# Fitting a helical minibinder to a glutathione peroxidase

An exposed patch of aromatic rings and methionine offers a binder something to bury, but the backbone groups and charged side chains around it still need water or polar partners. That is the problem at this site on a glutathione peroxidase from *Ureaplasma*, a surface built mostly from loops.

Target sequence: MERLNMKLSDYPVLDIDKKLFNWSKVKNKLVLIVNVASKCGYAKQYEQLEYLYKKYKNKGFIIVAFPCRQFMFQEFDDNNKIKEFCSTKYNVTFPIMDLTNVVGSNISPLYKQLITEYPWSPKAKAVKWNFEKFFVKNDEIIGRFESKCEPNDLEEFIKNNL

Starting minibinder, 75 residues: GVEDFYREVDSHTSDPEIRRLYRELLTLLVELYFPDGNENDEEGQEQLRGAVQQALEQTDEQSEENIAIFRYILQ

Predicted complex (target, then binder):
């Protein structure tokens, strides 16, 4: 049994327009799953995420971003405001999902699977802040990086796992 | 230092119940941003400063929710 199992299509999610996201778009790709927040001090990471996405999207890389308000309410409560912020300030072109809970008793099933399969340690599983990074390839979680890890510092990891 | 943030929280209100609420949140944020105890870390202090400013602008209900989230994470 794989400890790191992550078949994404088992976890239905809605995109920012509240339409069912088509996981076939990520098939055979390296997938970066990241929880995001527009008002976070780390929101500047959007710029680096978009740079990496544009550079590697045609080589089998995709980013799927999950807006979350759970860490100090640092995200808008309106998907239209999130969408406008991401497009106008950072020109984001990668998929952005519906507002999502990533921690606590109402955690999304997708995030529950991520943290269960790839904890920080046996006793520390939870997403702890905005902009945590999970990498998924071939139905396996292959990496997890903390919020302060700058996306550009992950470029070699991305290149080596395309 | 971190003591300055506790002083700022205390000076924001005279209500002892609200002071206790903000002190609890601040203590959880300190544990989150300084997990190895190095409170001189510049990035941690910058994150804490931003979080404190936001906390003082939020409702008591939002502060209670923040506390519940961070307690969950740090257990």
């Amino acid at each position: 049994m794989e400890r790191l199992n992550m078949k994404l299509s088992d976890y239905p999610v809605l995109d920012i327009d509240k339409k069912l996201f088509n996981w076939s778009k990520v098939k055979n790709k390296l997938v970066l799953i990241v929880n995001v927040a527009s008002k976070c001090g780390y929101a500047k990471q959007y710029e680096q995420l978009e740079y990496l996405y544009k550079k590697y999207k045609n080589k089998g890389f995709i980013i799927v971003a999950f807006p979350c308000r759970q860490f100090m309410f640092q995200e808008f409560d309106d998907n239209n405001k999130i969408k406008e912020f991401c497009s106008t300030k950072y020109n984001v072109t990668f998929p952005i999902m519906d507002l999502t809970n990533v921690v606590g008793s109402n955690i999304s099933p997708l995030y529950k699977q991520l943290i269960t399969e790839y904890p920080w340690s046996p006793k520390a599983k939870a997403v702890k802040w905005n902009f945590e990074k999970f990498f998924v390839k071939n139905d396996e979680i292959i990496g997890r990086f903390e919020s302060k890890c700058e996306p550009n510092d992950l470029e070699e990891f991305i290149k080596n796992n395309l | 230092g971190v003591e300055d943030f506790y002083r700022e929280v205390d000076s924001h209100t005279s209500d002892p119940e609200i002071r206790r609420l903000y002190r609890e949140l601040l203590t959880l944020l300190v544990e989150l941003y300084f997990p190895d105890g190095n409170e001189n870390d510049e990035e941690g202090q910058e994150q804490l400063r931003g979080a404190v400013q936001q906390a003082l602008e939020q409702t008591d209900e939002q502060s209670e929710e923040n506390i519940a989230i961070f307690r969950y994470i740090l257990q």

All structures and binding outcomes here come from computation, and none has been measured. Each mutant is built on and compared with the parent, the best design up to that point. Mutations are always in the binder.

## Around the target's Met72 and Phe73

Gln62Lys puts a positive charge on helix 4, where the glutamine rests against target Phe73. Introduced into this binder, it is a predicted setback for binding. The lysine still reaches Phe73 but lies near target Arg69, so repulsion is a likely cost. Binder Ile69 also loses touch with target Gln70.

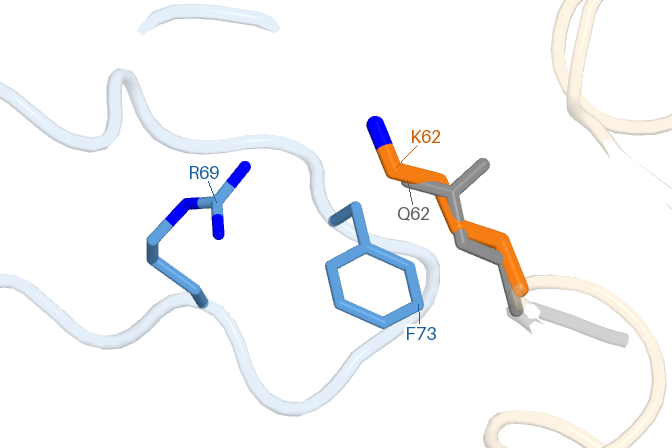
Gln62Lys, with the old side chain in gray, the new one in orange, and target Arg69 and Phe73 in blue. Each close-up shows one of several predicted models, with close polar atoms joined by dashes; the text counts only contacts that most of the models share.

Gln54Met removes an amide on helix 3 that only grazes target Lys39, Met72 and Gln74. When it is applied, modelled binding weakens sharply. The mutant cannot be placed reliably on the target, so there are no contacts to explain the loss.

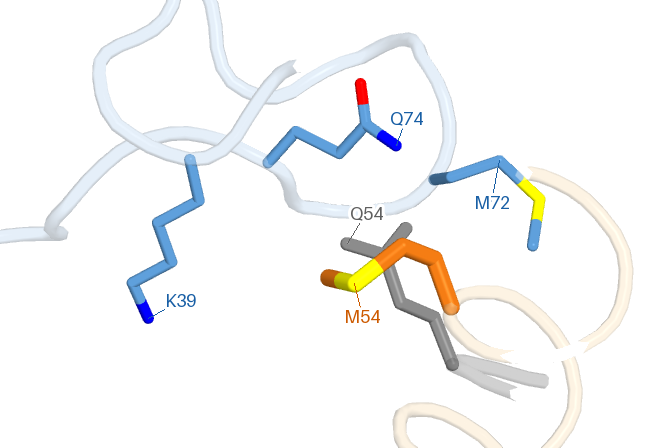
Gln54Met, overlaid on the parent's pose, near target Lys39, Met72 and Gln74.

Ala55Tyr enlarges the next residue, which just brushes target Met72. It would seem to leave predicted affinity far lower. Again no dependable pose emerges. One possibility is that a phenol ring needs more room than this spot provides.

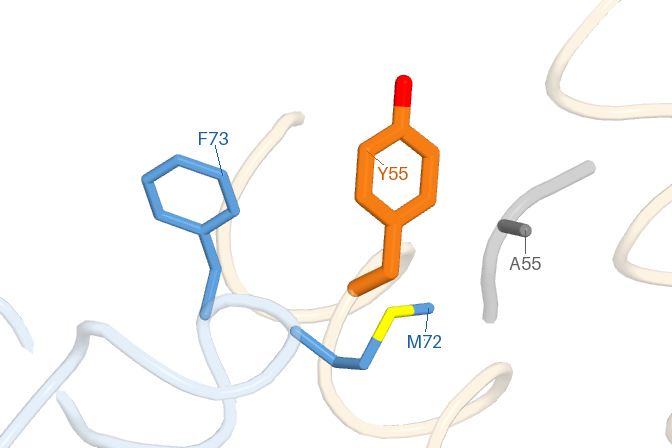
Ala55Tyr, overlaid on the parent's pose, beside target Met72 and Phe73.

Ser63Leu changes a helix 4 residue with no lasting target contact. If it goes ahead, the parent is expected to be outperformed as a binder. The leucine makes no steady contact either, so the benefit may be indirect: leucine favors helices more than serine does and could stabilize this one. Ser63Leu is carried forward.

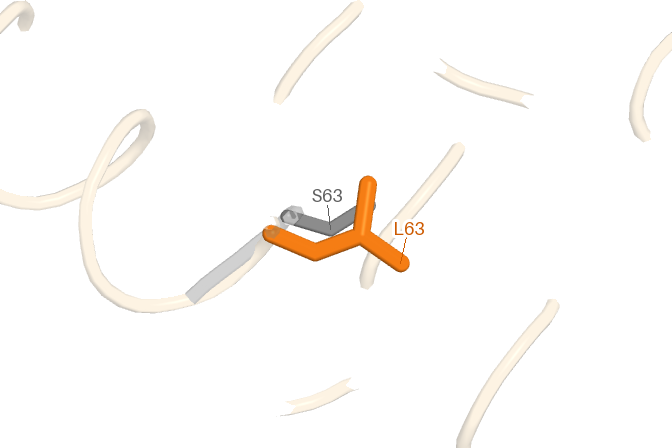
Ser63Leu, with no target residue close enough to be shown.

Asn66Gln lengthens a helix 4 side chain that hydrogen-bonds to the backbone of target Gln70 and Met72 and lies against target Met72 and Phe73. Once it is in the sequence, computed affinity is lower. Glutamine keeps the same partners, so the contacts alone do not explain this. Its extra methylene may make the same arrangement costlier to hold.

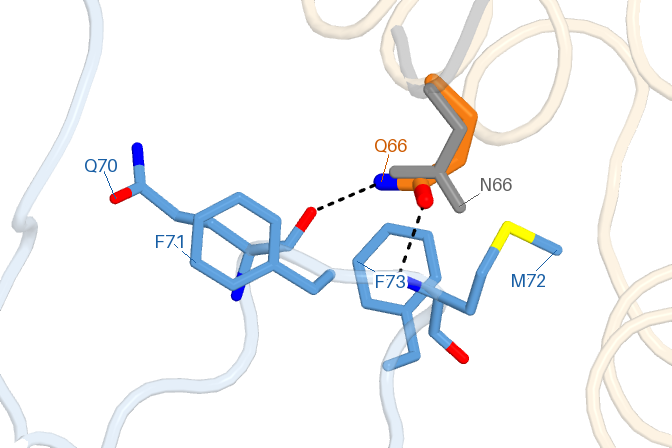
Asn66Gln among target Gln70, Phe71, Met72 and Phe73.

Asn66Ser instead shortens that backbone-binding side chain. Once it is introduced, the design becomes a weaker binder in the prediction. Serine loses the hydrogen bonds and scarcely reaches target Met72 and Phe73, while contacts shift elsewhere. Together, the two mutants suggest that asparagine has the length this loop requires.

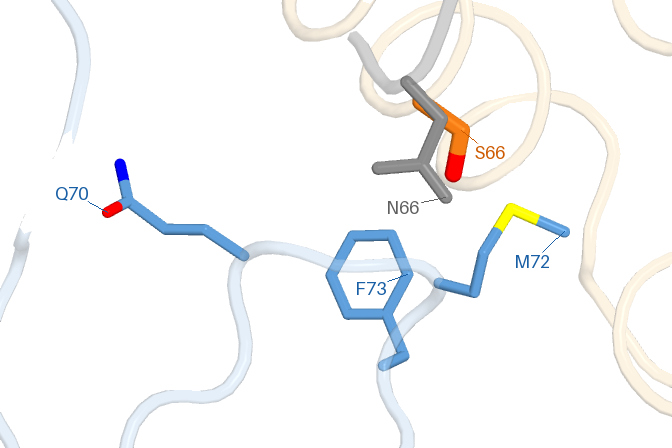
Asn66Ser beside target Gln70, Met72 and Phe73.

## The target's Val103, Lys128 and Trp129

Ile73Ala trims a helix 4 residue lying against target Phe71, Val103 and Lys128. In this binder, it is a neutral change for predicted binding. Alanine retains only Lys128, but new contacts elsewhere, including hydrogen bonds from binder Gln47 to target Tyr42 and binder Gln54 to target Gln74, may compensate. The parent keeps isoleucine.

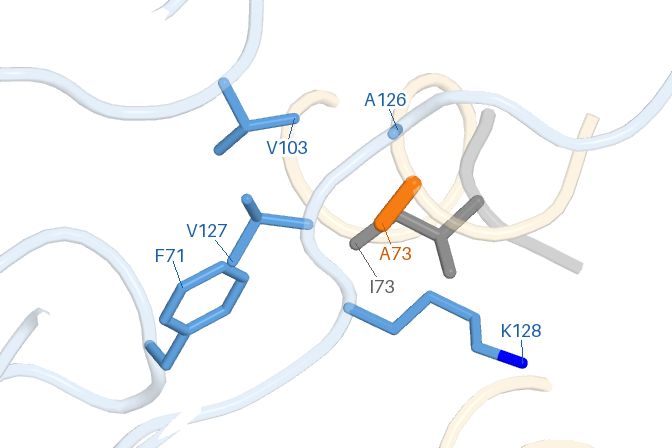
Ile73Ala with target Phe71, Val103 and Lys128.

Tyr33Phe removes the hydroxyl from a helix 2 ring that leans on target Trp129. When it is applied, binding is predicted to strengthen greatly. The ring still meets Trp129, and binder Ala51 loses contact with target Met72, so no added contact accounts for the gain. Plausibly, the hydroxyl is costly to withdraw from water, and phenylalanine provides the packing without that penalty. Tyr33Phe joins Ser63Leu in the parent.

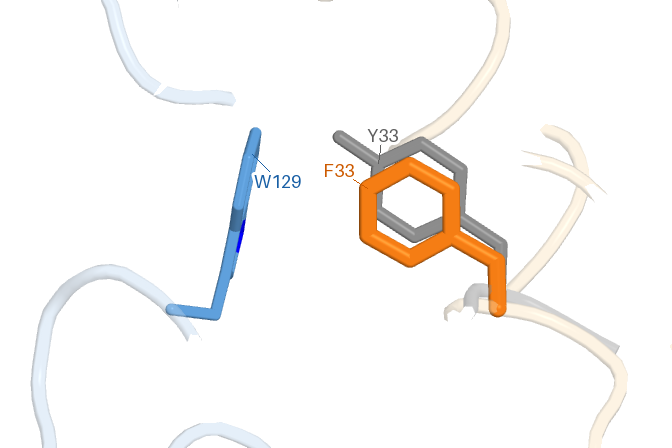
Tyr33Phe next to target Trp129.

Ile73Val takes a single carbon from the side chain touching target Phe71, Val103 and Lys128. It appears to leave computed affinity about where it was. Valine settles against target Ala126 and Lys128, while binder Ile69 picks up target Phe71. This position seems tolerant of smaller aliphatic residues, though the parent is unchanged.

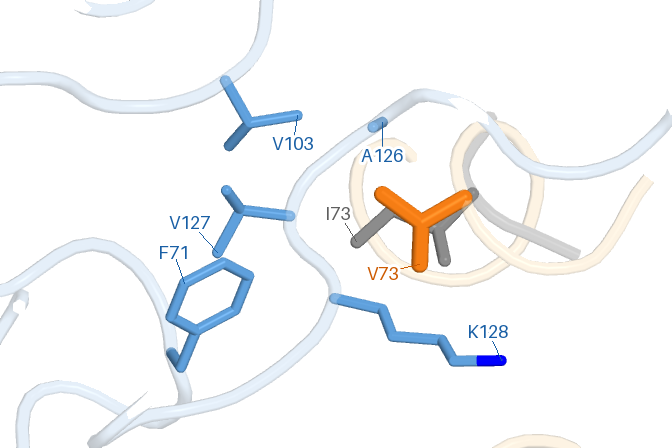
Ile73Val with target Phe71, Val103, Ala126 and Lys128.

## The polar rim and the aromatic center

Glu43Lys/Gln62Ser reverses the charge of a helix 3 residue that touches and hydrogen-bonds to target Tyr42, and shortens the glutamine on target Phe73. If the pair goes ahead, the parent is expected to remain the better binder. Lys43 trades Tyr42 for a salt bridge with target Glu150, Ser62 stays on Phe73, and binder Gln58 loses its hydrogen bond to the target Met72 backbone. The new ion pair may not repay these losses, but neither mutation can be blamed alone.

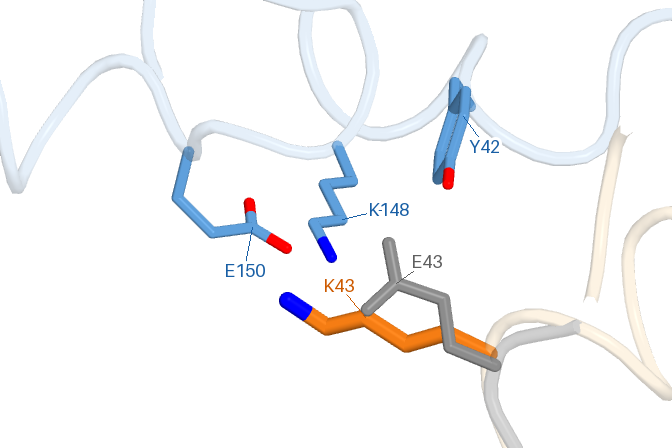
Glu43Lys near target Tyr42, Lys148 and Glu150.

Phe70Trp enlarges the helix 4 ring nestled among target Phe71, Met72 and Trp129. With it in the sequence, predicted affinity is much lower. Tryptophan keeps those neighbors and adds target Lys128, but binder Leu29 leaves Met72 and binder Gln47 loses its hydrogen bond to Trp129. The larger ring probably disturbs the fit around it.

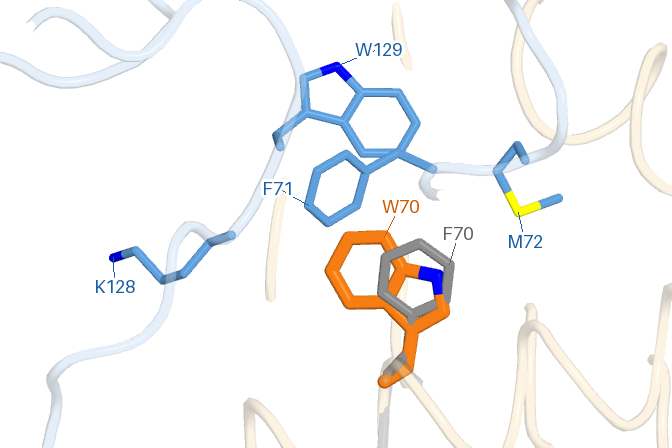
Phe70Trp among target Phe71, Met72, Lys128 and Trp129.

Phe70Val replaces the same ring in that hydrophobic cluster with a short, branched side chain. Once it is introduced, the design is modelled as a far weaker binder. Valine makes no persistent target contact, and binder Asn66 loses its hydrogen bond to the target Gln70 backbone. With larger and smaller residues both faring badly, the space seems closely matched to phenylalanine.

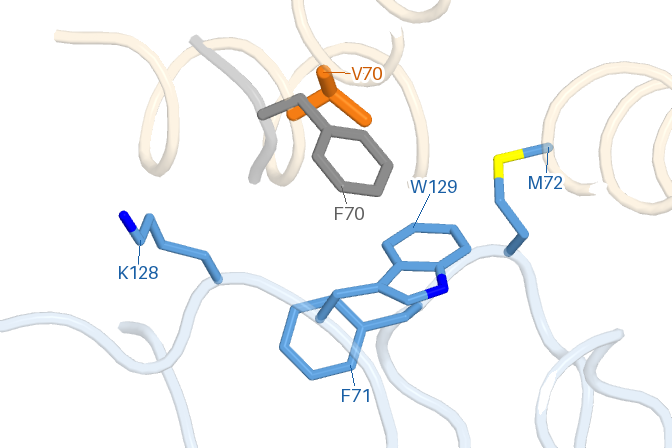
Phe70Val among target Phe71, Met72, Lys128 and Trp129.

Glu46Asp shortens a helix 3 acid that forms a salt bridge with target Lys44. Introduced here, it is essentially neutral for computed binding and is not kept. Aspartate no longer holds on to the target. The bridge is probably worth little, as is common for ion pairs exposed to water.

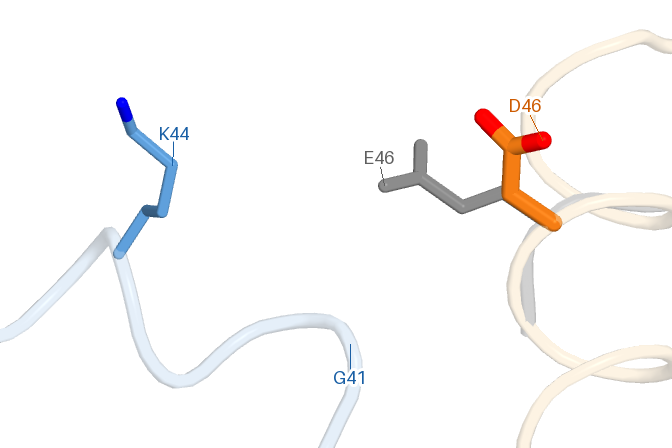
Glu46Asp near target Gly41 and Lys44.

Tyr22Arg/Glu43Asp changes a helix 2 residue without steady target contact and shortens the acid bound to target Tyr42. When the pair is applied, modelled binding strengthens. Arg22 stays clear of the target, and Asp43 preserves both the hydrogen bond and the packing with Tyr42. Binder Ala51 and Glu65 gain contact with target Met72 and Phe73, respectively, and binder Asn66 bonds to the Met72 backbone. The binder may sit more snugly, though the credit cannot be divided. Both mutations enter the parent.

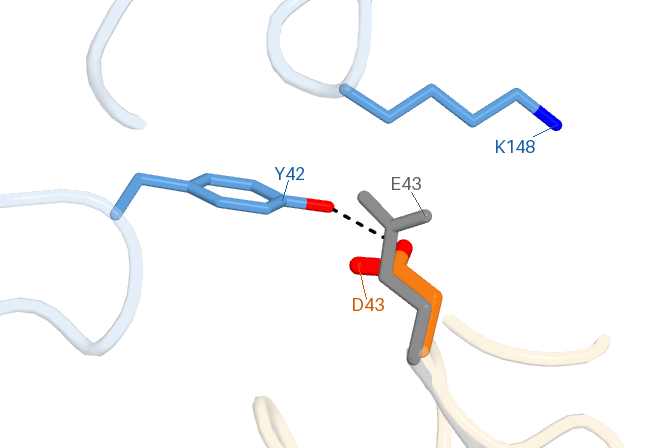
Glu43Asp beside target Tyr42 and Lys148.

## Helix 3 and its neighbors along the target loops

Gln58Met alters a loop residue that hydrogen-bonds to the target Met72 backbone and touches target Phe73. It would seem to leave predicted affinity roughly level. Methionine lies against both residues, and binder Gln54 takes over the backbone bond, which may offset binder Glu65 and Asn66 slipping off Phe73. The parent keeps Gln58.

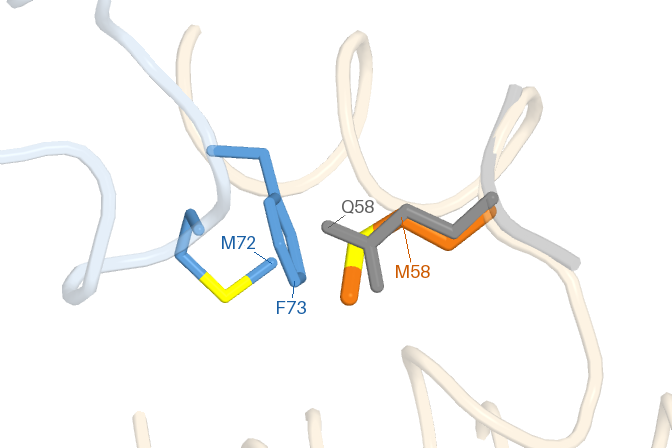
Gln58Met beside target Met72 and Phe73.

Gln54Ala cuts back a side chain that, in this parent, rests on target Gln74. If it goes ahead, the parent is expected to be matched as a binder, so it stays in place. Alanine touches target Met72 instead, suggesting that the amide is dispensable here.

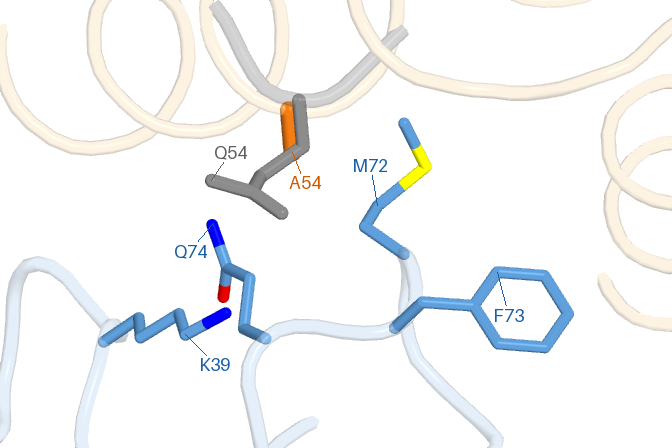
Gln54Ala with target Lys39, Met72, Phe73 and Gln74.

Gln47Arg/Ile73Phe enlarges two residues. Gln47, on helix 3, touches target Gly41 and Tyr42 and hydrogen-bonds to target Trp129, while Ile73 meets target Phe71, Val103 and Lys128. Once both are in the sequence, computed affinity is far lower. Arginine lies against Tyr42 and Trp129 without the hydrogen bond, and the new phenylalanine adds target Ala126 to isoleucine's partners. The lost bond, the added charge or crowding by the ring could each contribute.

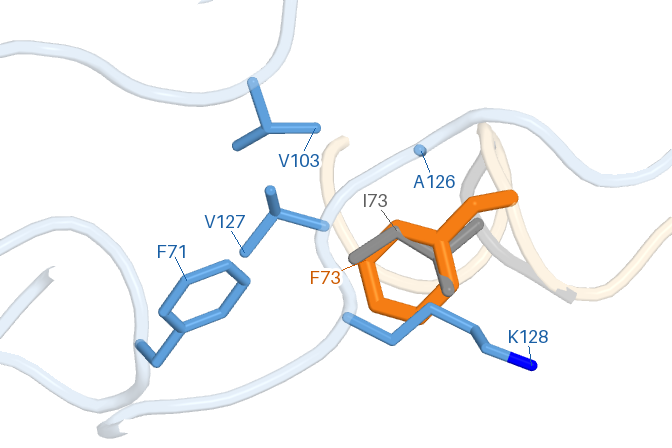
Ile73Phe with target Phe71, Val103, Ala126 and Lys128.

Gln54Met/Glu65Asp changes the residue on target Gln74 together with a helix 4 acid on target Phe73. With the pair introduced, the design is predicted to bind neither more tightly nor more weakly, and the parent stands. Met54 spreads across target Met72, Phe73 and Gln74, while Asp65 only skims Phe73. Since Gln54Met alone is very costly in the starting design, its effect apparently depends on the surrounding sequence.

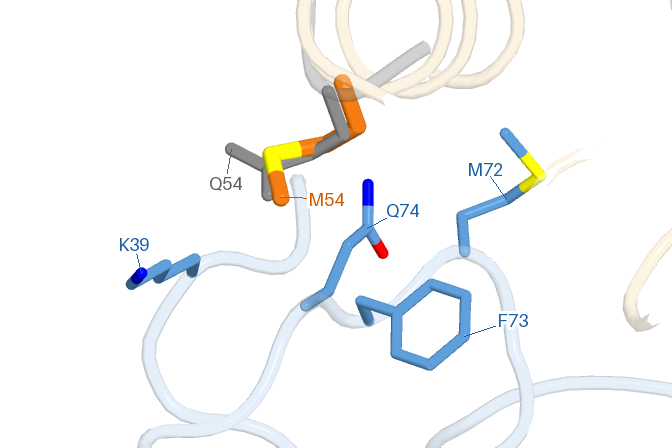
Gln54Met with target Lys39, Met72, Phe73 and Gln74.

Phe33Pro/Ala51Phe replaces the ring on target Trp129 and enlarges a helix 3 residue touching target Met72. Introduced into this binder, the pair is a severe setback for predicted binding. Pro33 makes no stable contact, and although binder Phe51 and Phe34 reach Trp129, binder Asp43 lets go of target Tyr42. Proline may distort helix 2 and the new ring may displace helix 3, but their effects are not separated.

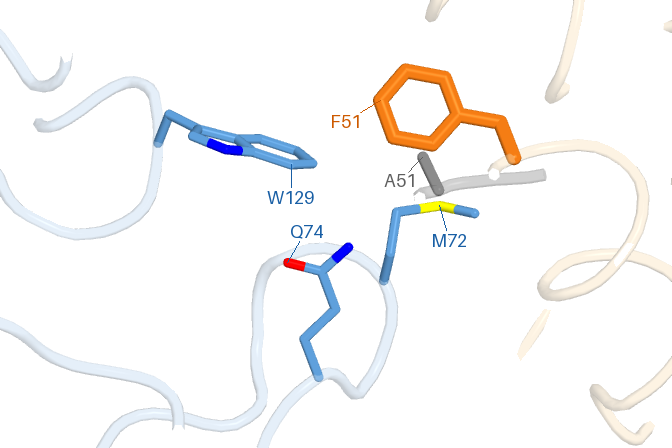
Ala51Phe near target Met72, Gln74 and Trp129.

## The whole interface

The best design is Tyr22Arg/Tyr33Phe/Glu43Asp/Ser63Leu. It has a confidently modelled interface and is predicted to bind far better than the start.

Final sequence: GVEDFYREVDSHTSDPEIRRLRRELLTLLVELFFPDGNENDEDGQEQLRGAVQQALEQTDEQLEENIAIFRYILQ

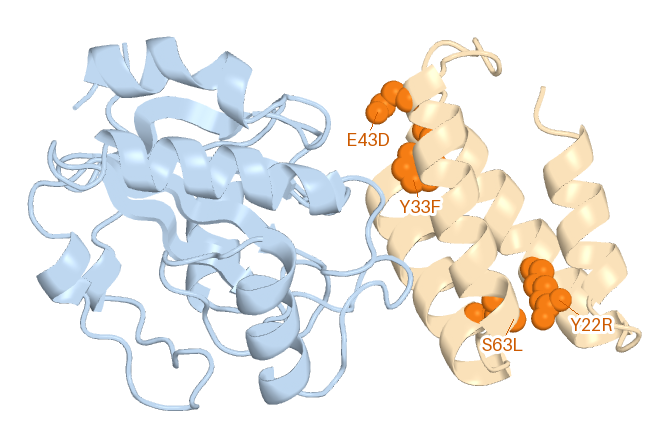
The final complex, with the target in pale blue, the binder in pale orange and the side chains that differ from the start as orange spheres.

The predictions favor a closely fitted hydrophobic center. Binder position 70 prefers phenylalanine to tryptophan or valine against target Phe71, Met72 and Trp129, and position 33 prefers phenylalanine to tyrosine against Trp129. Binder Leu25, Leu29 and Leu32 line this center, though they are untested.

Around it, the models favor well-placed polar groups: Asn66 for the backbone of target Gln70 and Met72, an acid at position 43 for target Tyr42, and Gln47 for target Trp129. The evidence for the latter two, as for Arg22, comes only from paired mutations. Leucine at 63 helps without steadily touching the target. There is latitude for smaller aliphatic residues at 73, aspartate at 46, methionine at 58 and, depending on the background, alanine or methionine at 54.

The predictions argue against lysine at 62 near target Arg69, tyrosine at 55, and resizing binder Asn66 or Phe70. They also disfavor Glu43Lys/Gln62Ser, Gln47Arg/Ile73Phe and Phe33Pro/Ala51Phe, each of which gains new contacts while giving up established hydrogen bonding.